# Recognition of bacterial ribosomal protein bS20 by an antibody Fv

The target was the bacterial small ribosomal subunit protein bS20.

Target sequence: MPHIPVHPSAEKRHRQSEKRYAHNHAIKSRAHTAVKQALEAIGGTDRAAAELAMREAEKVLSKAASKGTIPRNTVSRRISRIAIRFHKAHGAAEA

Starting Fv, numbered sequentially along each of its heavy and light chains: VH: QVQLQQSGAELVRPGTSVKVSCKASGYTNTSFFMEWIKQRPGQGLEWIGVIYLSEGDKNYNEKFRVKATLTADKSSSTAYMQLSSLTSDDSAVYFCARDKFEYWGQGTLVTVSA VL: DIVMTQAAPSVPVTPGESVSISCRSSKSLLDDDGDNHLFWFLQRPGQSPQVLIYRASKRASGVPDRFSGSGSGTAFTLRISRVEAEDVGVYYCMQGMENPLTFGSGTRLEIK

Predicted structure:
Amino acid sequence: MPHIPVHPSAEKRHRQSEKRYAHNHAIKSRAHTAVKQALEAIGGTDRAAAELAMREAEKVLSKAASKGTIPRNTVSRRISRIAIRFHKAHGAAEA
Amino acid sequence: QVQLQQSGAELVRPGTSVKVSCKASGYTNTSFFMEWIKQRPGQGLEWIGVIYLSEGDKNYNEKFRVKATLTADKSSSTAYMQLSSLTSDDSAVYFCARDKFEYWGQGTLVTVSA
Amino acid sequence: DIVMTQAAPSVPVTPGESVSISCRSSKSLLDDDGDNHLFWFLQRPGQSPQVLIYRASKRASGVPDRFSGSGSGTAFTLRISRVEAEDVGVYYCMQGMENPLTFGSGTRLEIK
């Protein structure tokens, strides 16, 4: 009778899959939060705070794209949208 | 205008290592990521991985996790890919690309010959 | 990994005619926002790949309007109208939905 060994690698792969799912969710949640915070700061009157929040959103979104948790085109579009809103609110001070 | 300039062709022996560079120029922002792609002669395209130059974060295609090492020099806006333990299967043109694949380097031919 | 399938390895075309190139993905590329994360590239002989289409249907900067992309979910088409000699090369689809990014095997456009 040939042996039927338990497949420890199957259990390991399952645990690793659960960790990847949780990690990806955290990345998406952090990206969502960073975008929200950037838009809120842009809506305020403090240009320096808005710029810092916008750069943080760009950083978080770019990391999400590199890890593959948010598609590259989506990240690029969201960064561009944030930058356009920042410029409208704070960067277009007419001389 | 963004330009990606890659290092020159390499003719190397099996079992050695090679390091390909990709220098970005034409803008001042270093917050971007660089994709690396392999194309064997007469064959299709394979994604190797990506590096976020600002912080050095990287992600690999599992097929290349042991073979390739991605690094970056933020101050010179240059990304690097090192290929280790070279075999004839590593003979290919290697490309860098960025900005949703809108900009591509010219490619670096690596030839692994006994 | 998402498998990208281009069933036709080559497509012959007469200059001035139109041609369509097909691509299928093993998993939907349509996100919750209604965007399809599919790219089309052209690689002319001896050159680096050049992006033609992103988000399944959007032309990249400088790409003539005779190139158009269509499709959604798992089935996509690149249409080239009024084919010119400079269109000769290999056309690749690629999914941008998740890592690892994956390419189709390519479809060679040949002038007959």
């Amino acid at each position: 009778m040939p042996h039927i060994p338990v497949h420890p690698s199957a259990e390991k792969r399952h645990r690793q899959s659960e960790k990847r799912y949780a990690h990806n969710h955290a990345i998406k949640s952090r990206a969502h939060t960073a975008v929200k915070q950037a838009l809120e700061a842009i809506g305020g009157t403090d240009r320096a705070a808005a710029e810092l929040a916008m750069r943080e959103a760009e950083k978080v979104l770019s990391k999400a794209a590199s890890k593959g948790t948010i598609p590259r085109n989506t990240v690029s579009r969201r960064i561009s949208r944030i930058a356009i809103r920042f410029h409208k609110a704070h960067g277009a001070a007419e001389a | 205008q963004v330009q990606l300039q890659q290092s020159g062709a390499e003719l190397v022996r099996p079992g050695t290592s090679v390091k390909v560079s990709c220098k970005a120029s034409g803008y001042t922002n270093t917050s971007f990521f660089m994709e690396w792609i392999k194309q064997r002669p007469g064959q299709g395209l394979e994604w190797i991985g990506v590096i976020y130059l600002s912080e050095g974060d990287k992600n690999y295609n599992e097929k290349f996790r042991v073979k390739a090492t991605l690094t970056a020099d933020k101050s010179s806006s240059t990304a690097y890919m090192q290929l280790s333990s070279l075999t004839s299967d590593d003979s290919a043109v290697y490309f860098c690309a960025r900005d949703k694949f809108e900009y591509w380097g010219q490619g670096t031919l690596v030839t692994v010959s006994a | 990994d998402i498998v990208m399938t281009q069933a036709a390895p080559s497509v012959p075309v007469t200059p001035g005619e139109s041609v369509s190139i097909s691509c299928r993905s093993s998993k939907s590329l349509l996100d919750d926002d209604g965007d399809n994360h599919l790219f089309w590239f052209l690689q002319r002989p001896g050159q680096s790949p050049q992006v033609l289409i992103y988000r399944a249907s959007k032309r990249a900067s400088g790409v003539p309007d005779r190139f158009s992309g269509s499709g959604s979910g798992t089935a996509f088409t690149l249409r080239i109208s009024r084919v010119e000699a400079e269109d000769v090369g290999v056309y690749y689809c690629m999914q941008g939905m998740e890592n690892p990014l994956t390419f189709g095997s390519g479809t060679r456009l040949e002038i007959k």

All structures and outcomes were computed rather than measured, with each effect judged by comparing predicted interfaces.

## 1. Light R55H and G96R

The first mutant combined light R55H with light G96R and scored below the starting design, which remained the current lead. Light R55 had rested against target N73, near the like charge of target R77, while light G96 had only grazed target P71 and R72. The mutant could not be placed reliably. An arginine in place of glycine may have crowded or repelled target R72, but neither change was tested alone.

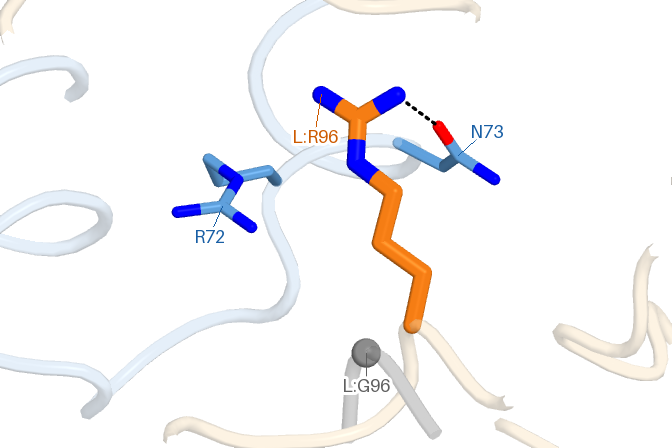
Light G96R is shown near target R72 and N73, with the old side chain in gray, the new one in orange and target residues in blue. Each close-up shows one of several predicted models, with close polar atoms joined by dashes; the text follows the consensus of the predictions, so the two can differ.

## 2. Heavy Y52F and E55I

Heavy Y52F and E55I together left predicted binding about the same and were not kept. The tyrosine had packed against target S62, and phenylalanine also reached target A65 and S66. Isoleucine retained the glutamate's contact with target K59 and added target S62 and K63. Heavy F33, however, lost touch with target A65, and the broader packing brought no net benefit.

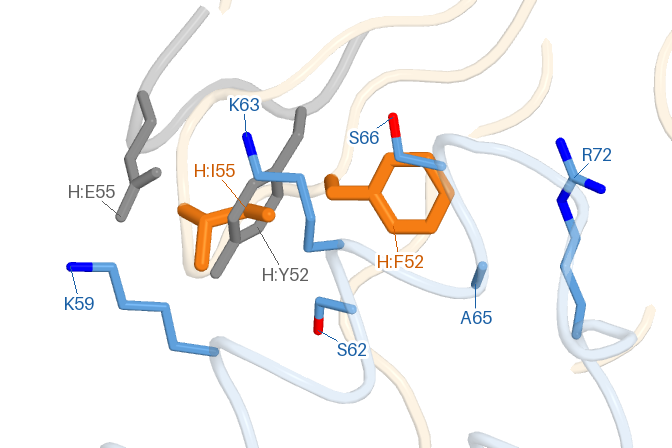
Heavy Y52F and E55I are shown with target K59, S62, K63, A65, S66 and R72.

## 3. Heavy F33Y with light D35W, H37W and L101T

Combining heavy F33Y with light D35W, H37W and L101T was predicted to impair binding. In the current lead, heavy F33 and light L101 both lay against target R72, light D35 formed a salt bridge with target R77, and light H37 touched target P71. No dependable model of the complex emerged. Giving up a charge pair while introducing bulky tryptophans was one plausible cause.

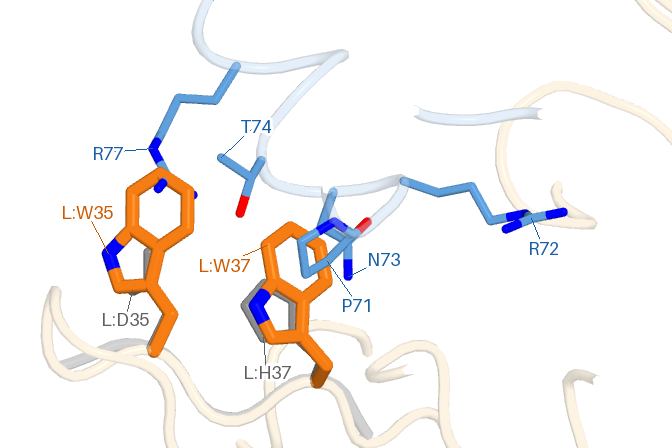
Light D35W and H37W are overlaid on the earlier pose, beside target P71, R72, N73, T74 and R77.

## 4. Heavy S31T and F33Y with light D35N and L101V

Heavy S31T and F33Y, made with light D35N and L101V, gave a predicted loss. Heavy S31 had only brushed target E58, whereas the other changes altered the packing around target R72 and removed the charge facing target R77. The mutant's placement was uncertain, so its contacts could not reveal which of these conservative changes mattered.

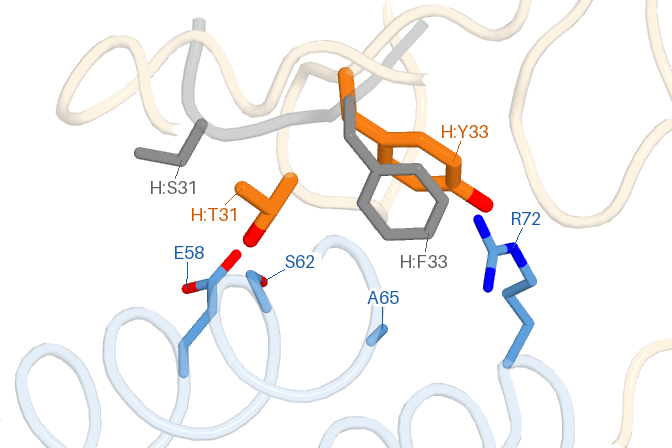
Heavy F33Y and S31T are overlaid on the earlier pose, with target E58, S62, A65 and R72.

## 5. Heavy S54K

The single change heavy S54K was predicted to improve binding greatly, and this mutant became the current lead. The serine, in CDR-H2, had made no lasting contact. Lysine was long enough to lie along target E58 and form a salt bridge with it. That pairing apparently outweighed the nearby positive charge of target R55.

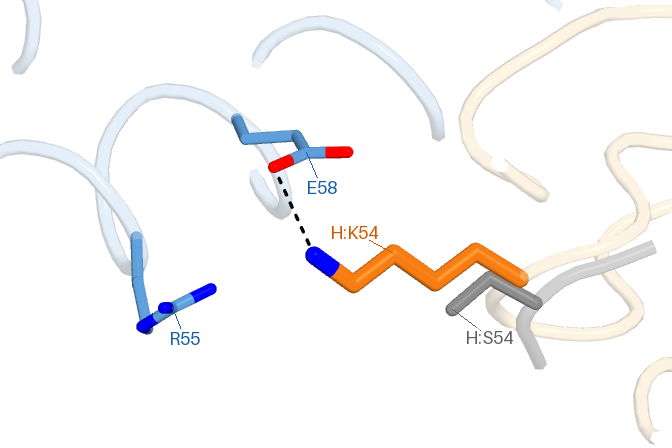
Heavy S54K is shown with target R55 and E58, with the old binder superimposed on the new pose.

## 6. Heavy Y52E with light D35Y

A mutant carrying heavy Y52E and light D35Y scored below the current lead. Heavy Y52 had by now hydrogen-bonded to target E58 and packed against target E58 and S62, but glutamate scarcely reached the serine. Light Y35 touched target R77 without replacing the salt bridge. Heavy K54 also lost its bridge to target E58, and heavy D57 its packing on target K63. The broken charge pairs probably contributed to the decline.

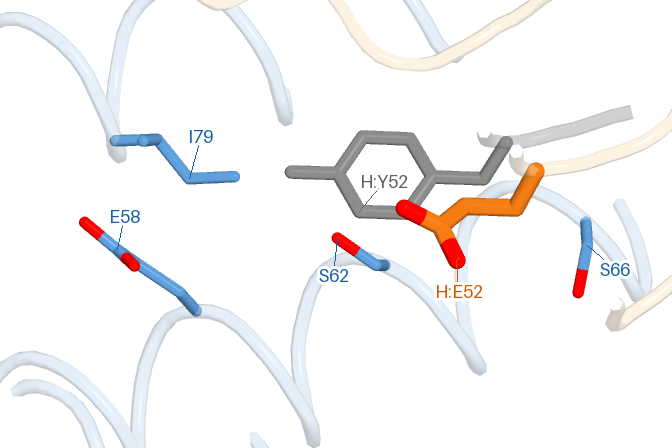
Heavy Y52E is shown among target E58, S62, S66 and I79.

## 7. Heavy Y52N and N59Q with light R55G and L101D

Heavy Y52N and N59Q with light R55G and L101D produced a predicted loss. Heavy N52 hydrogen-bonded to target S62, heavy Q59 bonded to the backbone of target A65, and light D101 exchanged packing on target R72 for a salt bridge. Light G55 removed a like charge near target R77.

Against this, the tyrosine's contacts with target E58 disappeared, as did the packing of heavy E35 on target R72 and the bond from light N99 to the backbone of target S66. The new polar contacts seemingly could not repay what was lost.

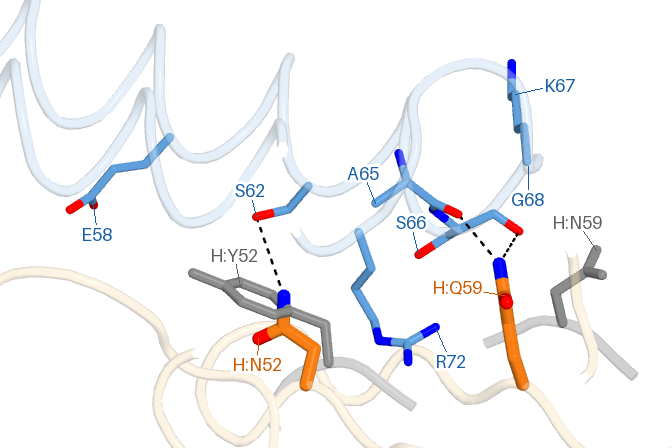
Heavy N59Q and Y52N are shown with target E58, S62, A65, S66, K67, G68 and R72.

## 8. Heavy Y52H and D57N with light M97L and L101N

With heavy Y52H and D57N and light M97L and L101N, the Fv scored far below the current lead. The changes removed the heavy-chain charge paired with target K63, the tyrosine bonded to target E58 and the leucine against target R72. Light M97 had made only marginal contact. No trustworthy pose was found, perhaps because several anchors were disturbed at once.

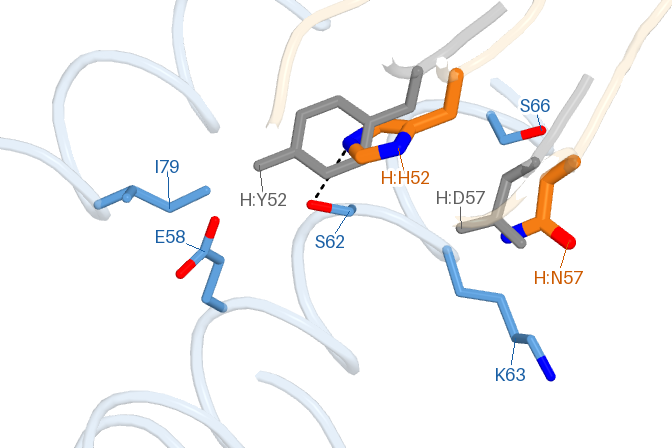
Heavy Y52H and D57N are shown with target E58, S62, K63, S66 and I79.

## 9. Heavy E35Y, Y52I and N59F with light D35E

Heavy E35Y, Y52I and N59F, together with light D35E, were predicted to impair binding severely. Heavy E35 had formed a salt bridge with target R72, which tyrosine could not supply, and the side chain of heavy I52 could not hydrogen-bond to target E58. Heavy N59 had touched target S66, and light D35 had paired with target R77. The new complex was too uncertain to apportion blame.

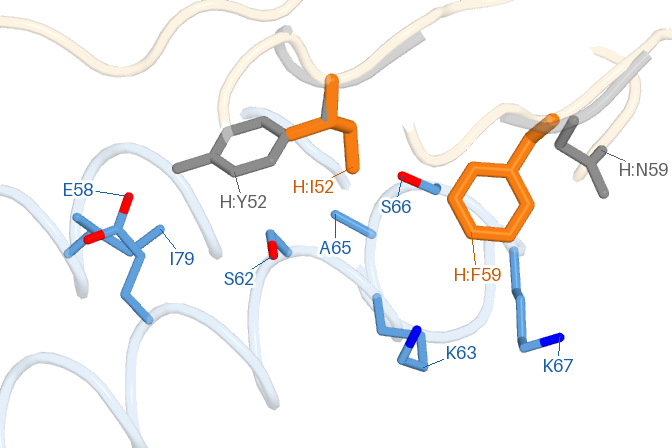
Heavy N59F and Y52I are overlaid on the earlier pose, near target E58, S62, K63, A65, S66, K67 and I79.

## 10. Heavy K100N with light H37Q

Pairing heavy K100N with light H37Q brought a predicted gain, and both joined heavy K54 in the current lead. The lysine at heavy 100 had merely packed against target N73, whereas asparagine also hydrogen-bonded to it. Light Q37 kept the contact with target P71 and likewise bonded to target N73, while light D32 gained a salt bridge with target K28. Neutral amides plausibly suited this polar site in a basic helix, although their separate contributions were unresolved.

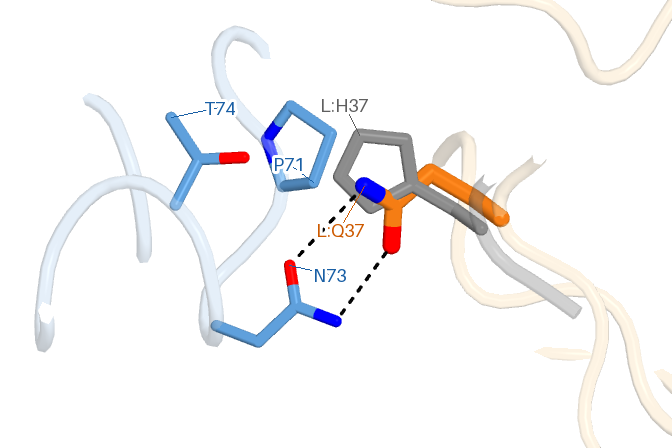
Light H37Q is shown with target P71, N73 and T74.

## 11. Heavy F33M

On its own, heavy F33M caused a large predicted loss. The phenylalanine, in CDR-H1, had nestled among target S62, A65, R72 and V75. With methionine, the Fv had no well-defined position on the target. This suggested that the site needed the broad, rigid shape of the ring as well as its hydrophobicity.

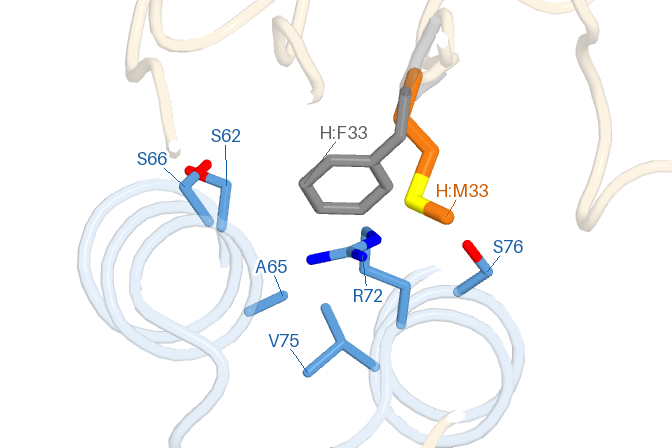
Heavy F33M is overlaid on the earlier pose, among target S62, A65, S66, R72, V75 and S76.

## 12. Heavy F33Q, Y52W and D57E with light L101I

The mutant bearing heavy F33Q, Y52W and D57E and light L101I scored far below the current lead. It could not be positioned with confidence. Given mutant 11, losing the heavy F33 ring may have been enough. The other changes, however, also reshaped the partners of target E58, K63 and R72.

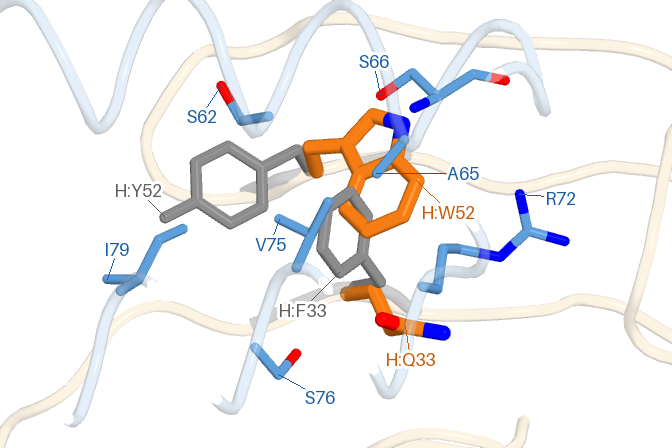
Heavy F33Q and Y52W are overlaid on the earlier pose, with target S62, A65, S66, R72, V75, S76 and I79.

## 13. Light Q37M and E98L

Light Q37M and E98L were predicted to impair binding sharply. Methionine still touched target P71 but lost the hydrogen bond to target N73, while light 98 only skimmed target G68 before and after. Elsewhere, heavy Y52 lost its bond to target E58, and light N99 its bond to the backbone of target K67. Yet target N73 gained bonds from heavy N100 and light R55, so the contacts did not readily explain the size of the loss.

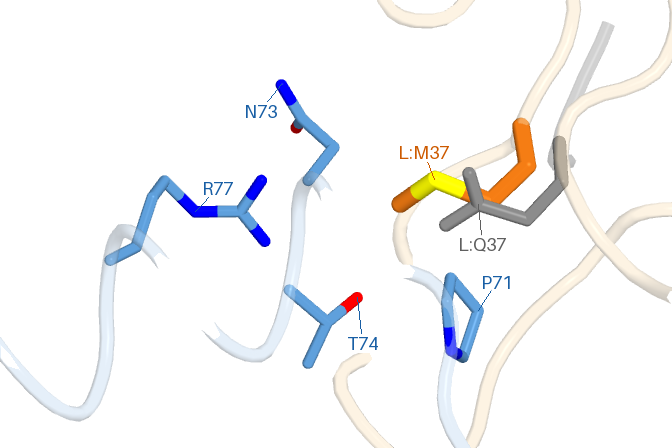
Light Q37M is shown with target P71, N73, T74 and R77.

## 14. Heavy V50Y

Heavy V50Y alone led to a large predicted loss. Like valine, tyrosine packed against target R72, and it added a hydrogen bond to the backbone of target S66. Neighbouring heavy-chain residues gained contacts too, but light N99 lost its bonds to target R72 and to the backbone of target S66 and K67. The larger side chain probably shifted the fit at the light chain's expense.

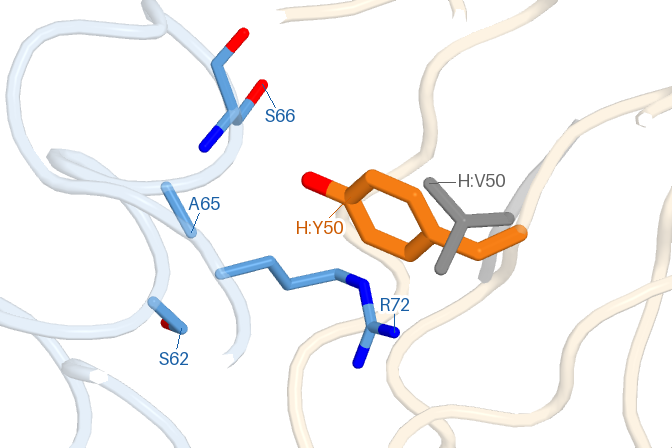
Heavy V50Y is shown with target S62, A65, S66 and R72, with the old binder superimposed on the new pose.

## 15. Heavy M34V, E55L and K58I with light L101Y

Heavy M34V, E55L and K58I with light L101Y scored above the current lead, and all were kept. Light Y101 preserved the packing on target R72 and added a hydrogen bond to its backbone. Heavy L55 touched target K59 as glutamate had, and heavy 34 and 58 made no stable contact in either form.

Target N73 lost its bond to light Q37 but gained bonds from heavy N100 and light R55, and light N99 released the backbone of target K67. The tyrosine offered the most direct explanation, although no mutant isolated it.

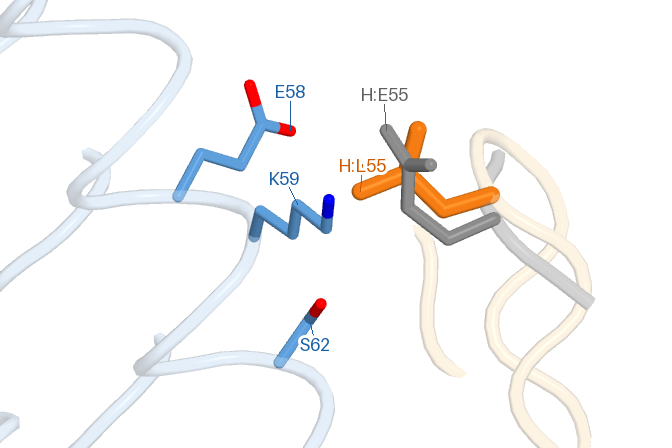
Heavy E55L is shown with target E58, K59 and S62.

## The resulting design and the preferences of bS20

Mutant 15 was the best design overall and scored far above the start, with a confidently predicted interface. It carried heavy M34V, S54K, E55L, K58I and K100N, and light H37Q and L101Y.

Final Fv: VH: QVQLQQSGAELVRPGTSVKVSCKASGYTNTSFFVEWIKQRPGQGLEWIGVIYLKLGDINYNEKFRVKATLTADKSSSTAYMQLSSLTSDDSAVYFCARDNFEYWGQGTLVTVSA VL: DIVMTQAAPSVPVTPGESVSISCRSSKSLLDDDGDNQLFWFLQRPGQSPQVLIYRASKRASGVPDRFSGSGSGTAFTLRISRVEAEDVGVYYCMQGMENPYTFGSGTRLEIK

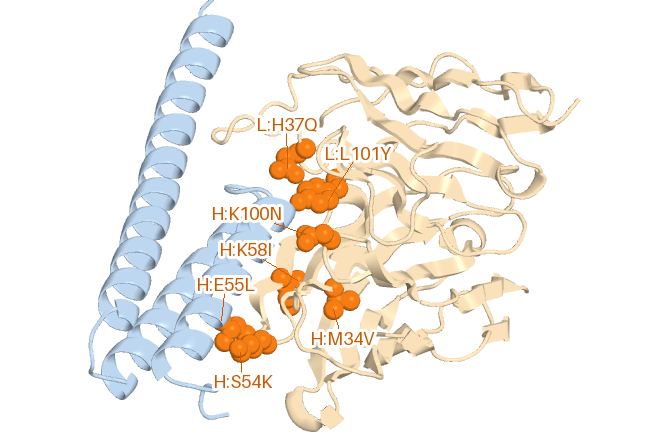
The whole final complex is shown with the target in pale blue, the binder in pale orange and side chains that differ from the start as orange spheres.

The predictions favored matching charges across this largely basic, helical surface. Heavy E35 and D57 paired with target R72 and K63, and light D32, D33 and D35 with target K28, R78 and R77, respectively. The acidic target E58 called for a lysine at heavy 54, the clearest single predicted gain, beside a hydrogen-bonding tyrosine at heavy 52.

Around target R72, the favored arrangement was phenylalanine at heavy 33, a compact valine at heavy 50, asparagine at light 99 and, less certainly, tyrosine at light 101. Near target N73 and T74, amides at heavy 100 and light 37 were favored as a pair. The predictions argued against replacing the heavy F33 ring, adding bulk at heavy 50, or trading established salt bridges and packing for new contacts elsewhere.